# Mutations in an antibody Fv against a bacterial plasmid stabilization system protein

The Fv covers a mostly helical surface of a bacterial plasmid stabilization system protein, together with the neighbouring N-terminal strand and nearby loops. Aromatic and aliphatic side chains lie there among acidic and basic ones.

Target sequence: MKVVFRPEAEQELLEAQNWYEACAVGLGFEFARAVDAAISKMQRMPLAFPRIEGEFRHILTRKFPYSIIYHASSTEIIVVSVFHHRRKPKVWLQHTKG

Starting Fv: VH: QVQLVQSGAEVKKPGSSVKVSCKASGYTFAYYYISWVRQAPGQGLEWMGRILPPEDKTNYAQKFQGRVTITADKSTSTAYMELSSLRSEDTAVYYCARARLPFMSNRPLEYWGQGTTVTVSS VL: QSVLTQPPSASGTPGQRVTISCSGSSSNIDSSNVNWYQQLPGTAPKLLIYDDKQRPRGVPDRFSGSKSGTSASLAISGLQSEDEADYYCAAWDSSLNAWVFGGGIKLTVL

A model of the two together, with the target as the first chain:
Amino acid sequence: MKVVFRPEAEQELLEAQNWYEACAVGLGFEFARAVDAAISKMQRMPLAFPRIEGEFRHILTRKFPYSIIYHASSTEIIVVSVFHHRRKPKVWLQHTKG
Amino acid sequence: QVQLVQSGAEVKKPGSSVKVSCKASGYTFAYYYISWVRQAPGQGLEWMGRILPPEDKTNYAQKFQGRVTITADKSTSTAYMELSSLRSEDTAVYYCARARLPFMSNRPLEYWGQGTTVTVSS
Amino acid sequence: QSVLTQPPSASGTPGQRVTISCSGSSSNIDSSNVNWYQQLPGTAPKLLIYDDKQRPRGVPDRFSGSKSGTSASLAISGLQSEDEADYYCAAWDSSLNAWVFGGGIKLTVL
């Protein structure tokens, strides 16, 4: 099953990666690897992870305070947010309207 | 601003090798796949292979396996493509291109170098 | 032979809508995202559409992508003379473990 990112989720990924790289050389890469690993698990088992709002589900990244917020159809998985745990859910709900 | 600047045009004899460079700027070089894509005169695009620099992880299209070597130098933010045993059919424009997102293998090639013309003639 | 099949050419007049097709297989178009590249004469390819239908910043909304099964389409509405270019579809092929491209289609604006 293929994975599609909303533009807002792509931006969140890149912003978080850049922020971590500024904190320490190589940390942005470890963040990107953690996201990729979470997406790989989600692709293998798209319905295995908990719902958090309606049909939206989340998977936690390892070692980082981020979740991948997504929903799955019969043909594709849509990532709507790379979401920092200290932000309000309102932020990623807005990504679902475009 | 993401930029990929490639080395200049080359004229080579059959049987020799060529090494094309691709200097990256405006992003963290180490985190993105860099692909090499060529285009023979009047022909379409042909993917040759790629590298993920931190892991030196490469994969090559079957057609080029054994002739192409893709490397990266993280200290200079430069990727290299070397093609050996050149033939006249290798006359083409060679592009480097960076994936849109870090690490992920199936993401589009968003940023492209200007291309390097390699002419193979005797 | 390209792995993805495109017609060799297409044409249209200014203001028209044209549709450019791309055919693949279960190992590429049906199982992965389709990207479209525009190549103006003498220039590097430019990413026009990614992930089947998404537009990068700066690409006008008159360009649209769609996909069904093993086929993909690029539609250009309000055709303009500057749209005269070569257009390539692309996808990751899981069997080949490689990017694969269509043969390219030359769009002429009459």

The prefixes H: and L: mark the heavy and light chains, each numbered sequentially, and unprefixed residues belong to the target. All structures and outcomes here are computed predictions, and none has been checked by experiment. Each mutant is built on and compared with the working design, the best so far, and replaces it only by ranking higher.

## L:p.Asn33Tyr

Tyrosine replaces L:Asn33 of CDR-L1, which rests against Lys2 and hydrogen-bonds to the Val3 backbone. The mutant ranks lower. Its placement is too uncertain to assign contacts, but the bulky ring probably cannot reproduce the short amide's backbone bond.

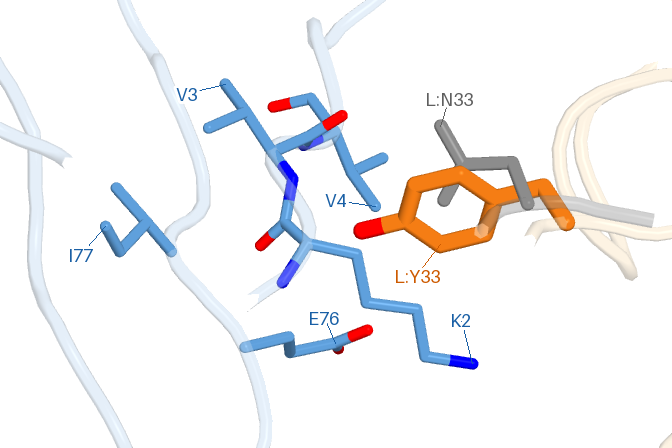
L:p.Asn33Tyr near Lys2, Val3 and Glu76, with the old side chain gray, the new one orange and target residues blue. In every panel, a dashed line is a polar contact in that particular model; some don't hold up in repeat predictions, and the text doesn't count them.

## H:p.Tyr31Leu

Leucine replaces H:Tyr31 of CDR-H1, which touches Gln17, Glu21, Gly28 and Phe29 and hydrogen-bonds to Glu21 and the Phe29 backbone. This is a predicted gain and is carried forward. Leucine touches just Gln17 and Phe29, suggesting that a compact hydrophobic group fits this loop setting well enough to offset the lost bonds.

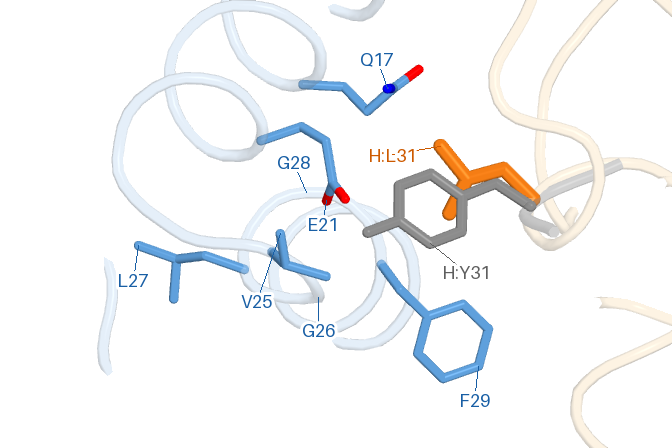
H:p.Tyr31Leu near Gln17, Glu21 and Phe29.

## L:p.Lys53Arg

In CDR-L2, L:Lys53, which has no consistent target contact, becomes arginine. The mutant ranks higher and becomes the working design. Arginine forms a salt bridge with Glu76, probably because its longer side chain and broad guanidinium group reach that loop more easily.

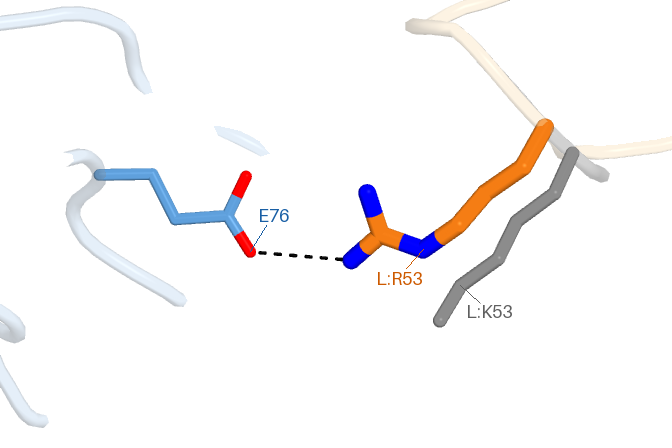
L:p.Lys53Arg near Glu76.

## H:p.Phe103Lys

Lysine replaces H:Phe103 of CDR-H3, whose ring lies along a target helix against Phe29, Ala32, Arg33 and Asp36. The predicted loss is large, and no reliable bound arrangement emerges. In this background, a flexible charged chain apparently fails to compensate for the ring's packing.

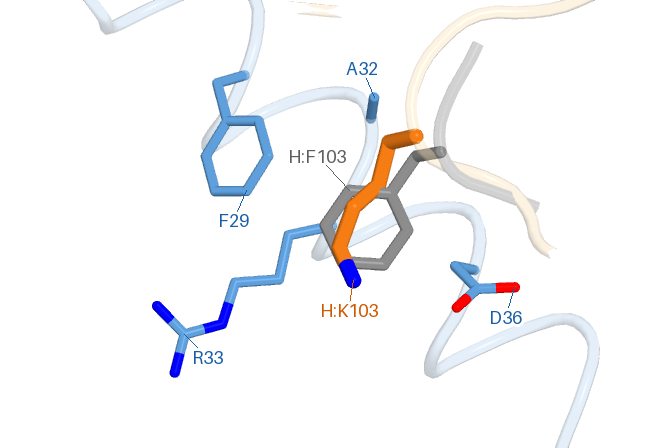
H:p.Phe103Lys near Phe29, Ala32, Arg33 and Asp36.

## H:p.Leu31Tyr

H:Leu31, touching Gln17 and Phe29, reverts to tyrosine. The reversion is expected to hurt, so leucine stays. Tyrosine recovers its original contacts and hydrogen bonds, which in this geometry may not repay the cost of stripping water from the polar groups.

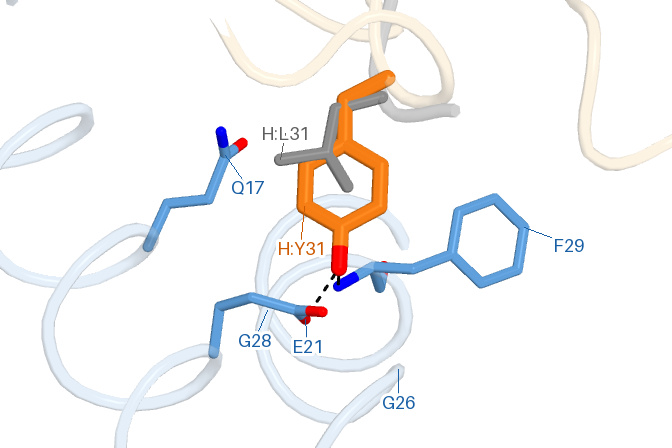
H:p.Leu31Tyr near Gln17, Glu21 and Phe29.

## H:p.Glu55Trp

Tryptophan replaces H:Glu55 of CDR-H2, which leans on Phe29 and forms a salt bridge with Arg33. The mutant ranks far lower. The indole still meets Phe29 but carries no charge, so the missing salt bridge is the likely cause.

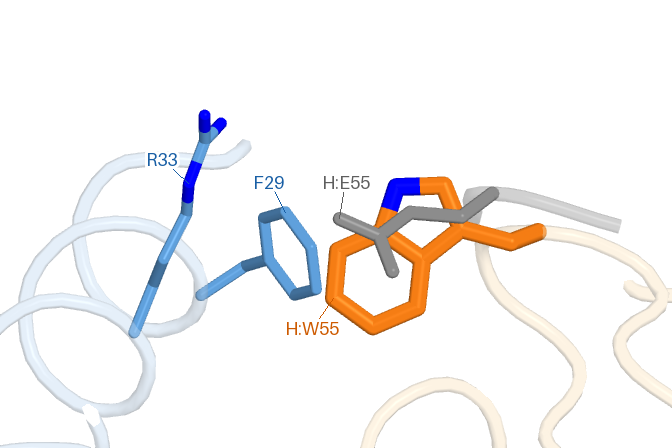
H:p.Glu55Trp near Phe29 and Arg33.

## L:p.Ser32Asn

L:Ser32 of CDR-L1, which only grazes Lys2, becomes asparagine. The ranking is essentially unchanged, and serine stays. Asparagine's contact with Lys2 is equally marginal, consistent with a rim position that accepts either small polar residue.

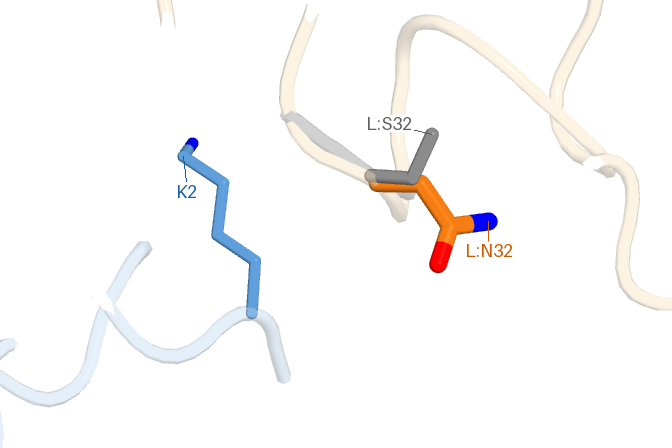
L:p.Ser32Asn near Lys2.

## H:p.Thr28Arg, H:p.Leu31Tyr and H:p.Pro54Ala

In CDR-H1, H:Thr28, which brushes Glu21, becomes arginine, and H:Leu31, against Gln17 and Phe29, becomes tyrosine. In CDR-H2, H:Pro54, also against Phe29, becomes alanine. Together they give a predicted gain, and all are carried forward.

H:Arg28 lies against Glu21, H:Ala54 keeps the Phe29 contact, and H:Met104 now reaches Val35. H:Tyr31 touches Glu21 and Phe29 and hydrogen-bonds to Glu21, but its backbone partner is now Gly26. Replacing proline may let the tyrosine settle differently, though this mutant alone cannot apportion credit.

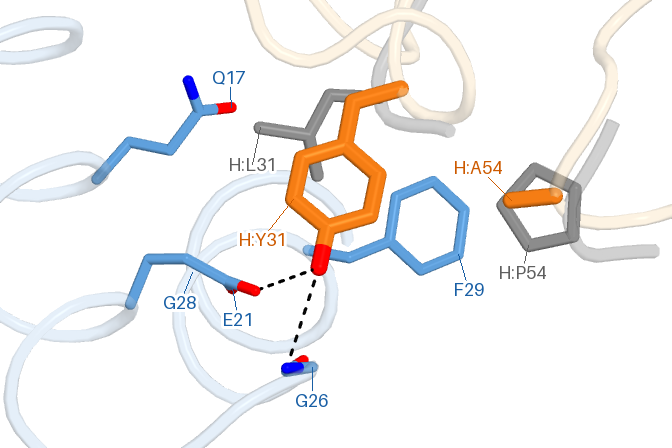
H:p.Leu31Tyr and H:p.Pro54Ala near Glu21, Gly26 and Phe29.

## L:p.Asp51Glu

L:Asp51 of CDR-L2, which touches Val4 and lies near the similarly charged Glu10, is lengthened to glutamate. The mutation is expected to help and is retained. Both neighbours remain, and a hydrogen bond to the Phe5 backbone appears. The extra methylene probably brings the carboxylate within reach of the strand.

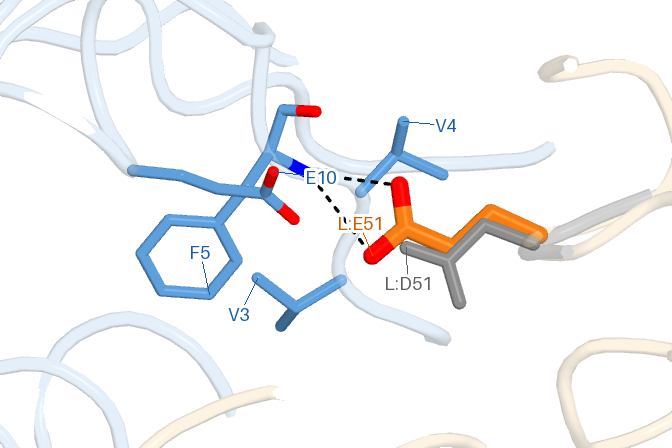
L:p.Asp51Glu near Val4, Phe5 and Glu10.

## H:p.Leu101Lys

Lysine replaces H:Leu101 of CDR-H3, which sits against Glu10 and Leu13. A large predicted loss follows, and the mutant cannot be placed with confidence. Although Glu10 offers an opposite charge, the position seems to depend on nonpolar packing.

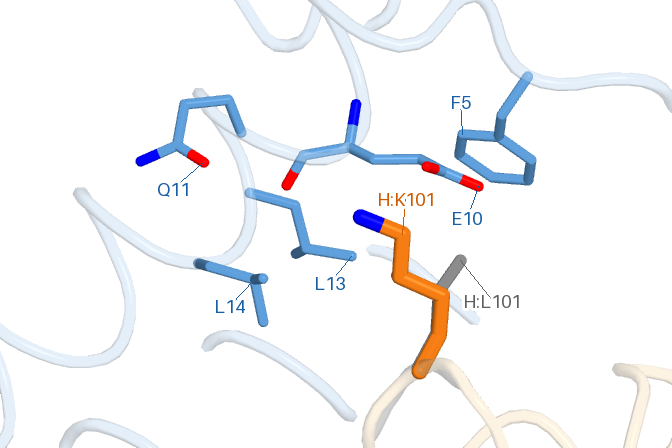
H:p.Leu101Lys, overlaid on the working design's pose, near Phe5, Glu10 and Leu13.

## H:p.Ala54Pro

H:Ala54, in contact with Phe29, reverts to proline. This mutant ranks far lower. Proline still touches Phe29, but H:Tyr31 trades its Gly26 backbone bond for the earlier one to Phe29 and again meets Gln17 and Gly28. This isolates a contribution from alanine, which probably acts through the seating of the tyrosine.

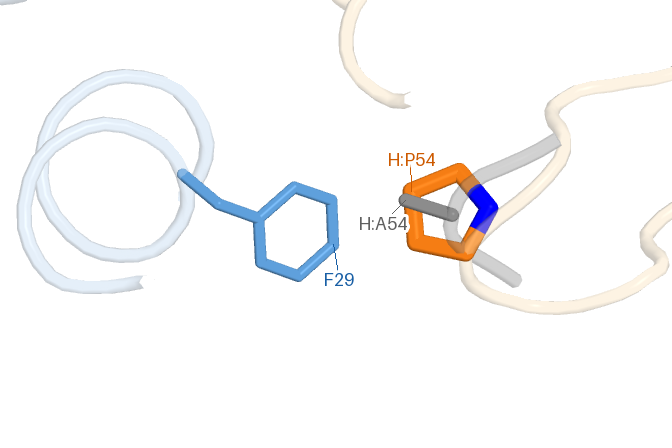
H:p.Ala54Pro near Phe29.

## H:p.Tyr31Phe

Phenylalanine removes the hydroxyl from H:Tyr31, a residue hydrogen-bonded to Glu21 and the Gly26 backbone. The change is expected to hurt considerably. The ring contacts Gln17, Glu21, Gly28 and Phe29 but makes neither bond. With H:Ala54 present, an aromatic residue here appears to need that polar anchor.

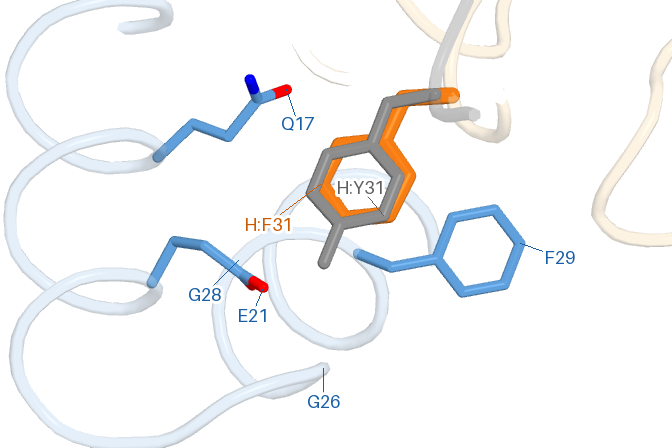
H:p.Tyr31Phe near Glu21, Gly26 and Phe29.

## H:p.Met104Lys

H:Met104 of CDR-H3, nestled against Phe5, Val35 and Asp36, becomes lysine. The result is a large predicted loss, with no dependable model of the contacts. The side chains are similar in length, so the likely problem is a charge among the nonpolar Phe5 and Val35.

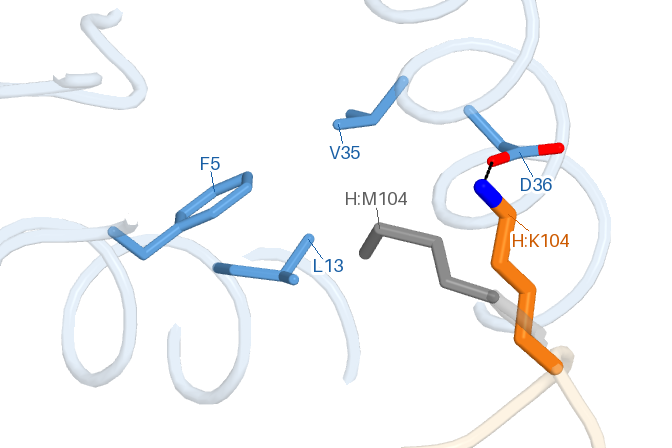
H:p.Met104Lys near Phe5, Val35 and Asp36.

## H:p.Phe103Lys in the updated background

H:Phe103, still against Phe29, Ala32, Arg33 and Asp36, again becomes lysine, now alongside H:Arg28, H:Tyr31, H:Ala54 and L:Glu51. The mutant ranks higher and becomes the working design.

Lysine keeps the ring's neighbours and adds a salt bridge to Asp36, while H:Pro102 gains contact with Ala32. The intervening mutations may steady the complex enough for this charge pair to form, but the contacts do not establish why the same mutation fares so differently.

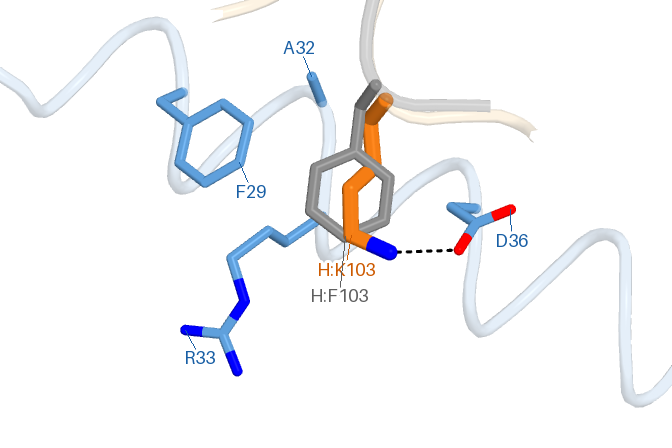
H:p.Phe103Lys near Phe29, Ala32, Arg33 and Asp36.

## H:p.Ala54Tyr, H:p.Met104His and L:p.Ser32Glu

Tyrosine replaces H:Ala54 against Phe29, histidine replaces H:Met104 against Phe5 and Asp36, and glutamate replaces L:Ser32 at the fringe of Lys2. The combination ranks far lower, and its bound position is uncertain. Crowding near Phe29 or a polar ring beside Phe5 could be responsible, but the effects cannot be separated.

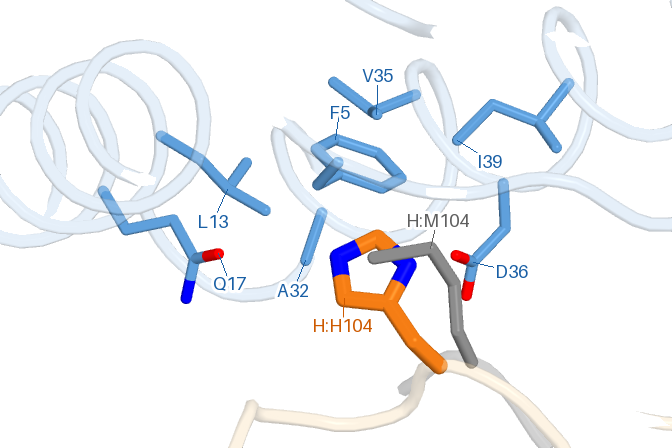
H:p.Met104His near Phe5, Val35 and Asp36.

## H:p.Tyr32Ser

H:Tyr32 of CDR-H1, in only glancing contact with Leu14 and Gln17, becomes serine. The predicted loss is large, and no trustworthy placement results. Such faint contacts do not explain this; the ring may instead support the antibody's own loops.

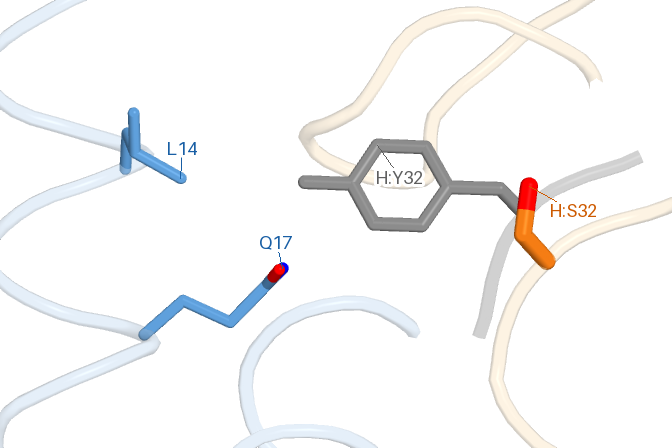
H:p.Tyr32Ser near Leu14 and Gln17.

## H:p.Met104Gly, L:p.Glu51Asp and L:p.Arg53Lys

Glycine replaces H:Met104, which touches Phe5 and Asp36. L:Glu51, bonded to the Phe5 backbone, reverts to aspartate, and L:Arg53, paired with Glu76 but near the positive Lys2, reverts to lysine. The set is expected to hurt greatly, and its contacts cannot be assigned. Each reversion undoes an earlier predicted gain and glycine removes a packing side chain, so all may contribute.

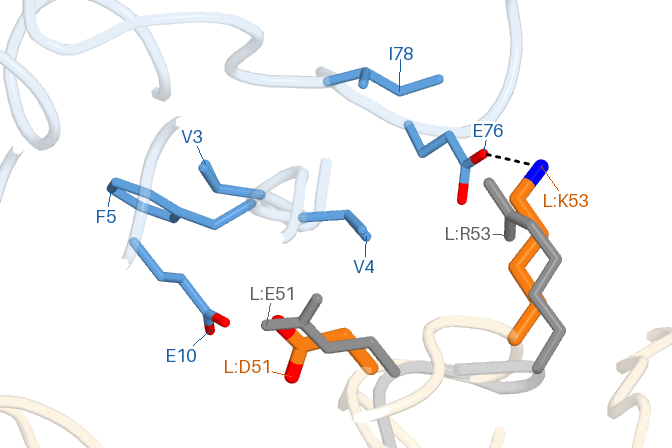
L:p.Glu51Asp and L:p.Arg53Lys near Val4, Phe5, Glu10 and Glu76.

## The final design and what the target favors

The best design carries H:p.Thr28Arg, H:p.Pro54Ala, H:p.Phe103Lys, L:p.Asp51Glu and L:p.Lys53Arg. It ranks far higher than the starting Fv, and its interface is confidently predicted.

Final Fv: VH: QVQLVQSGAEVKKPGSSVKVSCKASGYRFAYYYISWVRQAPGQGLEWMGRILPAEDKTNYAQKFQGRVTITADKSTSTAYMELSSLRSEDTAVYYCARARLPKMSNRPLEYWGQGTTVTVSS VL: QSVLTQPPSASGTPGQRVTISCSGSSSNIDSSNVNWYQQLPGTAPKLLIYEDRQRPRGVPDRFSGSKSGTSASLAISGLQSEDEADYYCAAWDSSLNAWVFGGGIKLTVL

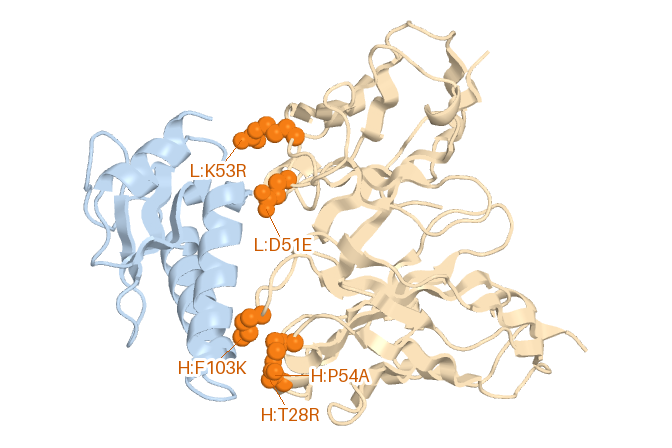
The final complex, with the target pale blue, the Fv pale orange and side chains that differ from the start as orange spheres.

The predictions favor a nonpolar CDR-H3 centre, with H:Leu101, H:Pro102 and H:Met104 covering Phe5, Leu13, Leu14 and Ala32. Complementary charges surround it: H:Arg100 pairs with Glu10, H:Glu55 with Arg33, L:Asp52 with Lys2, L:Arg53 with Glu76 and, in the final model, H:Arg28 with Glu21. Of these, only H:Glu55 and L:Arg53 are tested individually. H:Lys103 opposite Asp36 is favored only in the later background.

Side chains that reach the target backbone are also preferred: L:Asn33 and L:Glu51 along the N-terminal strand, and H:Tyr31 at Gly26 when the small H:Ala54 accompanies it. With H:Pro54, the preference is for H:Leu31 instead.

The predictions argue against putting lysine in place of H:Leu101 or H:Met104, trading the polar partners of Val3 or Arg33 for aromatic bulk, removing the H:Tyr31 hydroxyl, or shrinking H:Tyr32 to serine merely because it makes little target contact.